# Nanobody mutations at the surface of a bacterial hydrolase

The target was an alpha/beta hydrolase family protein from Corynebacterium oculi.

Target sequence: MKALGQDVIAQVEALGGSVHLIGHDYGAQMGYEALNVSPHSFKTATFLAVCHPNIIAQNMKRHPLDAWKLRHVFYFSAGTLAEKRVPANNFAYIDTLWKRWSPQLELPEGYLDRVKAMYRDSWPSPVAQYRNMDLTPLTGKFTVPTLQILGAHDGTTSEHTAEGNADLFAGEYSEVTLDNGAHFTHLDAPDEVADLIVNWLRR

Starting nanobody, numbered sequentially rather than by an antibody scheme: EVQLVESGGGLVQAGGSLGLSCSASGLDLKKSSTGWYRQAPGKQREFVARIYQIDLPNYADTVKGRFTISRDNAKNTVYLQMNSLKPEDTAVYYCSSYPPGKPTYWGQGTLVTVSS

This is the structural model for those sequences.
């Protein structure tokens, strides 16, 4: 995770200054790392579906249901077993995960075939990255204005998963729950997510 | 215990106006995405309007420009002002609230009837 956060920071520097950051899922975790290491690189942040990794880990320890809903993280983190088994039956496990995580999501014909093709081209990186999730320790609270968007129907979260995330912020922080969204918030509710982000940027 | 209580439903002529309210107890509506769904006879429940914690409203296309959602934080109440009502707006209107990391809460509903 640390190296990916540095890559984000390097891209901001290459763009010549500070930016608005948007991250979804693993990209939200990369974004939180980058925000911790180089807060001045960012004007605002928006994180979709996934709150801070420390809060997720804390609430998994407190609430067994949270750990069960995130069982794929343990599976992907445990040695190389997932690297061998996930490709089976043309990545059929990906269909299962996407249905579990966004149960109301309707996708165009062939959409998941493209996702699976990307996984084949980059395999095993999509699961191997779960074995290197180390973060730079937090030494203070976040000051960058941050919007956290959560899906009400997200199969990876419970009522406890994001508890305490607001306490990480000294700066402006808002949490929003999408009543028509789940894990793939930007696919479940694309117009609503776009409106929220644009409104956040304009505040 | 969380409770959402709708009020303001009734009979109104087409082209008329009606205001609904949703009062909450045990839940701070400023910290929740709150809105309205409706269910007409023989139809599935459909989205009408919502207001996010950041005071951003969002509307179904079928009501955009005619309905206005708002929140009064001092009264812990969300309102739906319905103008230019049509017979197609006839339904039971439900308040719903989606607090972060909490179950979805629903009111019992209030009937709106729009006569021609």

All structures and binding effects described here were computed, not measured in a laboratory.

## CDR2 and CDR3 on the target's helix and strand

The first candidate combined R50K, L56S, N58D and Y98F. Binder R50 had formed salt bridges with target D179 and E192, L56 had rested on target D195, L196 and N199, N58 had grazed target E192 and D195, and Y98 had lain against target T177 and D179. Computed binding fell sharply, and the starting design remained the template, the best design so far. No reliable pose emerged. Shortening L56 or placing an aspartate near target acids may have hurt, but the mutations could not be separated.

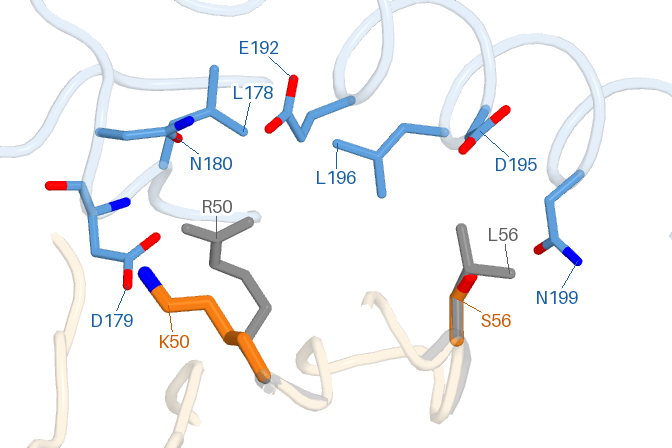
R50K and L56S are overlaid on the earlier pose near target D179, E192 and L196, with old side chains gray, new ones orange and target residues blue. Only one of the repeated predictions is pictured each time, with dashes for its possible hydrogen bonds; the text follows the consensus of the predictions, so the two can differ.

The next candidate paired Y98R and P103K in CDR3, where the tyrosine had touched target T177 and D179 and the proline target E159. The pair was predicted to be beneficial and entered the template. R98 packed against target T177 and hydrogen-bonded to it, while K103 found no stable partner. Binder Y52 also gained a hydrogen bond to target E192. Added positive charge may have suited this acidic surface, though neither mutation was tested alone.

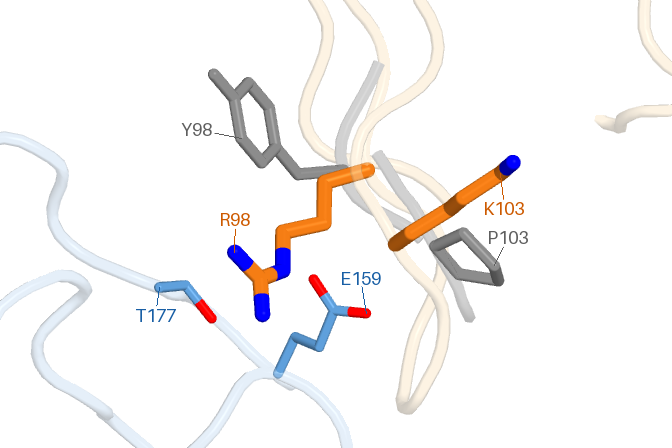
Y98R and P103K appear beside target T177 and E159, with the old binder overlaid on the new pose.

Y52I replaced a CDR2 tyrosine that contacted target V176, E192 and L196. By the model, this candidate was far less likely to bind, and it was discarded. It had no dependable pose, which suggested that a branched aliphatic side chain could not stand in for the tyrosine.

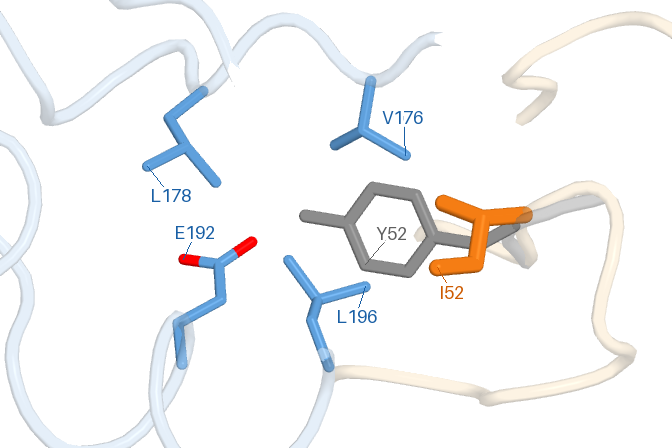
Y52I is overlaid on the earlier pose among target V176, L178, E192 and L196.

I54F altered a CDR2 residue lying against N199 and W200 of the target's C-terminal helix. Computed binding went up, and the candidate became the template. The phenylalanine kept both contacts and added target S174 and L196, probably because its broad ring could span the space between helix and strand.

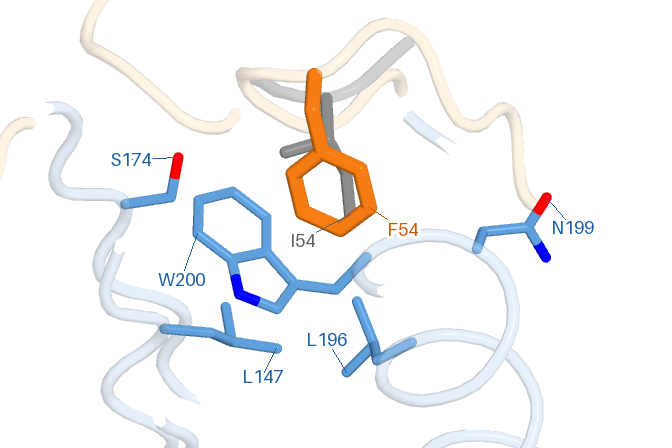
I54F is shown with target L147, S174, L196, N199 and W200.

Binder Q53 had touched target S174 and hydrogen-bonded to the backbone of target E175. Its mutation, Q53D, was predicted to be beneficial and was carried forward. The aspartate hydrogen-bonded to S174 instead, and its short carboxylate side chain may have been better placed to accept a bond from that serine.

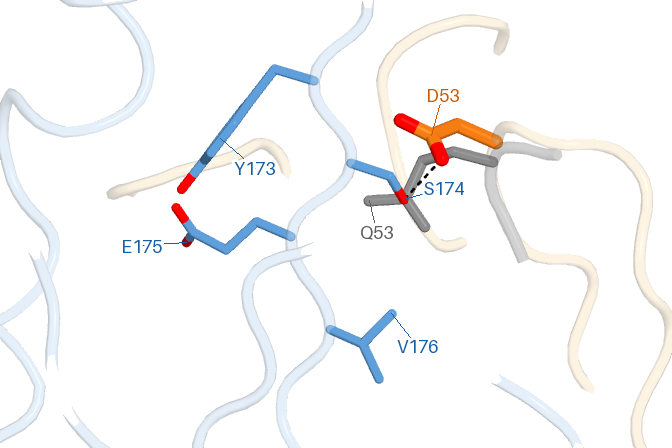
Q53D is shown beside target Y173, S174, E175 and V176.

Y52A removed the ring that lay on target V176 and L196, along with the hydroxyl bonded to target E192. The predicted effect was strongly deleterious, so Y52 stayed. No credible pose was found, presumably because a methyl group left the hydrophobic patch uncovered.

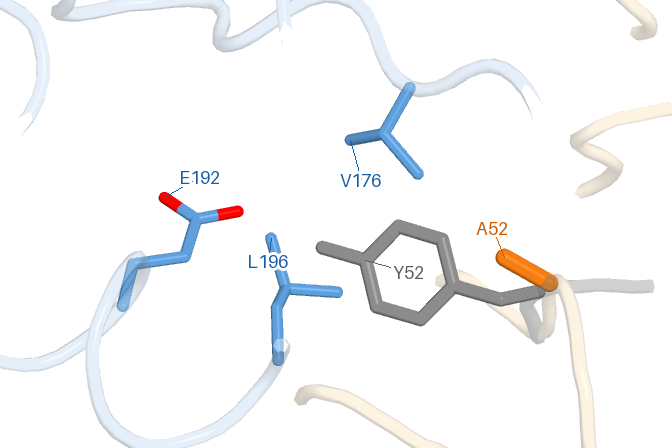
Y52A is overlaid on the earlier pose near target V176, E192 and L196.

R98S shortened the CDR3 arginine that packed and hydrogen-bonded against target T177. Computed binding dropped steeply, and the template was unchanged. The serine made no lasting contact, and binder F54 lost target N199. Position 98 apparently needed a side chain long enough to reach the strand.

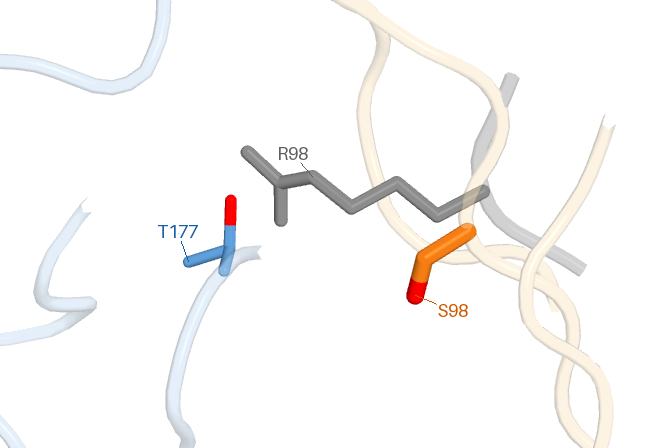
R98S is shown next to target T177.

## The CDR2 tip and its neighbours

F54I restored the original residue where the phenylalanine had been touching target L147, S174, L196, N199 and W200. The reversion was predicted to be deleterious and was not kept. Isoleucine reached only N199 and W200, consistent with an advantage from the ring's wider coverage.

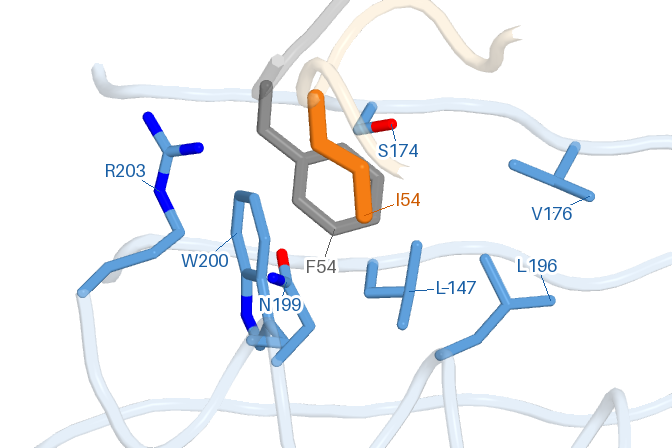
F54I is shown among target L147, S174, L196, N199 and W200.

Another candidate joined F54T, at the same site, with L29S at a CDR1 position that had no regular target contact. It was much less likely to bind, by the model, and was set aside. T54 touched only target W200, S29 remained unengaged, and binder P100 lost target E175. New contacts elsewhere with target D179 and E192 did not compensate. Loss of the ring was a plausible cause, although L29S might have disturbed its own loop.

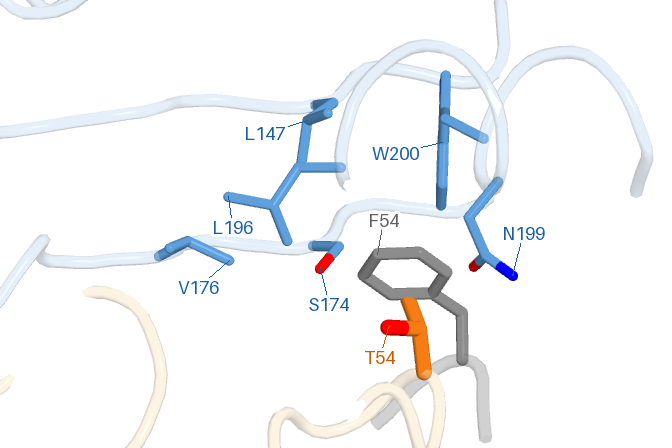
F54T is shown with target S174, L196, N199 and W200.

Y52E put a carboxylate in place of the tyrosine that covered target V176 and L196 and bonded to target E192. Computed binding went down heavily, and the template retained Y52. The model could not settle on a pose. A negative charge was probably unwelcome both on the hydrophobic patch and beside E192.

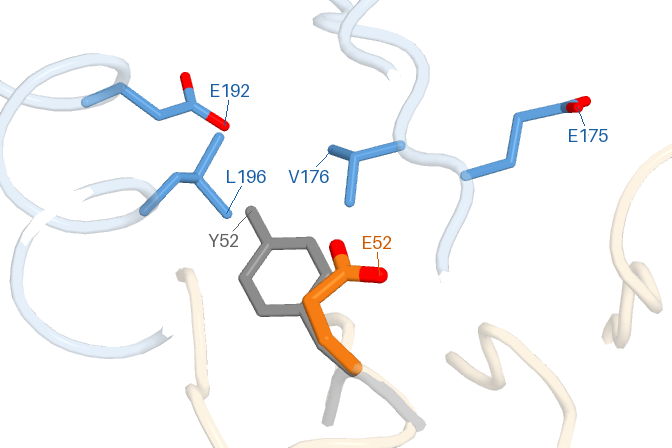
Y52E is shown near target E175, V176, E192 and L196.

L56Y changed a CDR2 leucine resting on L196 and N199 of the target helix. The model judged this candidate more likely to bind, and it became the template. The tyrosine touched the same residues, while binder F54 exchanged target L196 for R203 and Y52 lost its bond to target E192. These contacts did not clearly explain the gain, though a larger ring may have covered the helix more fully.

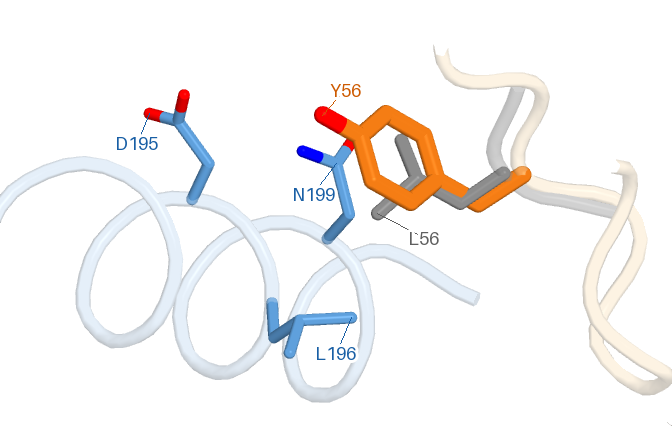
L56Y is shown against target D195, L196 and N199.

## The outer loops and the centre of the interface

S33N, N58T, K102R and T104P were introduced together. Binder N58 had only brushed target E192, and the other three positions had no persistent contacts in the template. The combination was predicted to be beneficial and was adopted. Of the new residues, only N33 engaged the target, hydrogen-bonding to the backbone of E175. Binder P100 also gained target A166, and K103 formed a salt bridge with target E159. The proline may have stiffened CDR3 in a useful shape, but no single mutation could be credited.

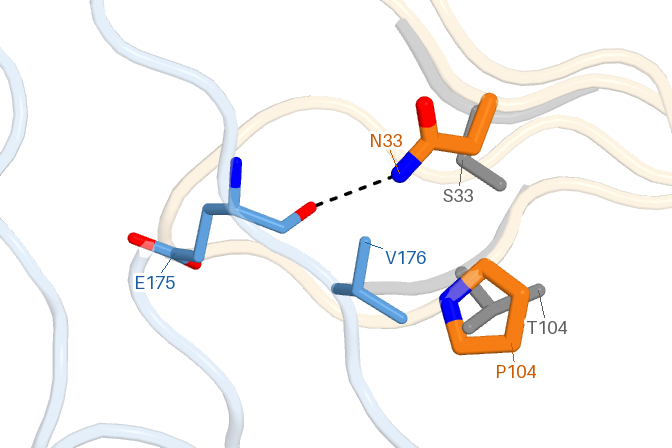
S33N and T104P are shown with target E175 and V176.

F54Y added a hydroxyl to the ring now lying on target S174, N199 and W200. The mutation was predicted to be neutral, so the template kept F54. Tyrosine preserved those contacts and hydrogen-bonded to the backbone of target L196. That bond may have merely repaid the cost of removing water from the hydroxyl.

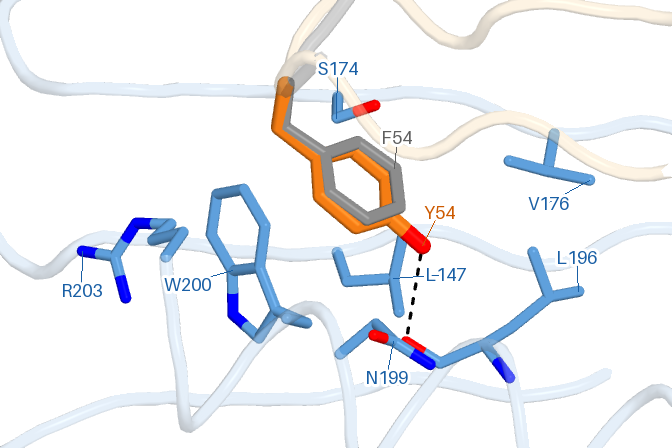
F54Y is shown among target S174, L196, N199 and W200.

F54V placed a small branched residue at this site on target S174, N199 and W200. A large fall in computed binding followed, and the candidate was rejected. No trustworthy pose remained, in keeping with a site that needed more bulk.

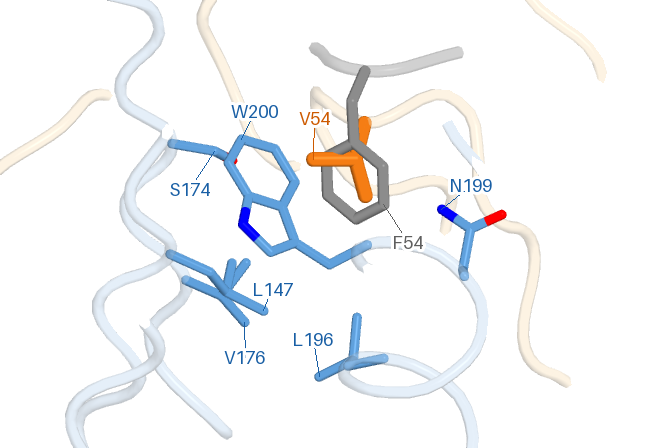
F54V is shown with target S174, L196, N199 and W200.

Y52N substituted a small amide for the ring on target V176 and L196. It was predicted to be strongly deleterious and was not retained. The asparagine scarcely reached either residue, binder Y56 lost target L196, and P100 lost target A166. Contacts gained elsewhere, including a salt bridge from binder R50 to target E192, apparently could not replace the central packing.

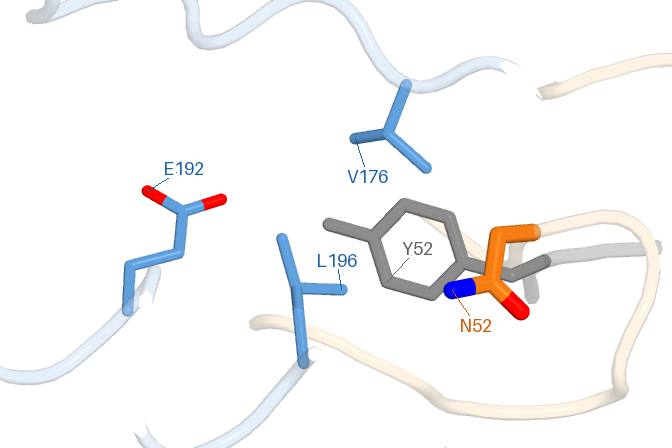
Y52N is shown near target V176, E192 and L196.

## The interface as a whole

The best design carried S33N, Q53D, I54F, L56Y, N58T, Y98R, K102R, P103K and T104P. It had a confidently modelled interface and was predicted to be far more likely to bind than the start.

Final sequence: EVQLVESGGGLVQAGGSLGLSCSASGLDLKKSNTGWYRQAPGKQREFVARIYDFDYPTYADTVKGRFTISRDNAKNTVYLQMNSLKPEDTAVYYCSSRPPGRKPYWGQGTLVTVSS

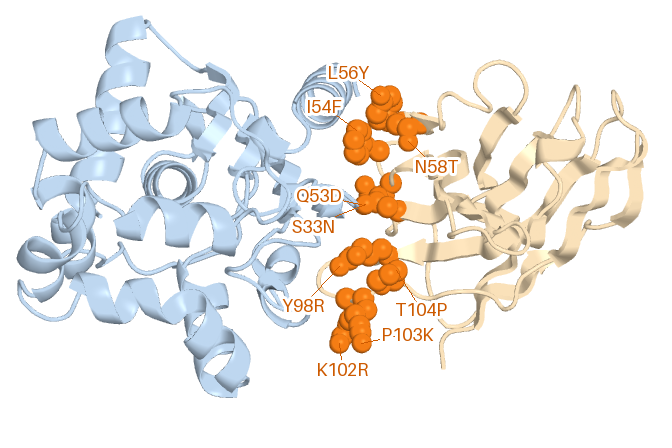
The whole final complex is shown with the target pale blue, the binder pale orange and side chains that differ from the start as orange spheres.

The predictions favored aromatic CDR2 side chains over the target's helix and adjoining strand: Y52 on target V176 and L196, phenylalanine or tyrosine at 54 on target S174, N199 and W200, and Y56 on target L196 and N199. Along the strand they favored D53 bonded to target S174 and a long side chain, here R98, reaching target T177.

Binder N33 and the G101 backbone bonded to target E175, P100 lay on target A166 and E175, Y37 and R50 engaged target D179, and K103 paired with target E159, although the individual value of these contacts was not isolated. The changes to avoid, by the model, were aliphatic, small polar or acidic residues at 52, smaller non-aromatic residues at 54, and shortening 98 to serine.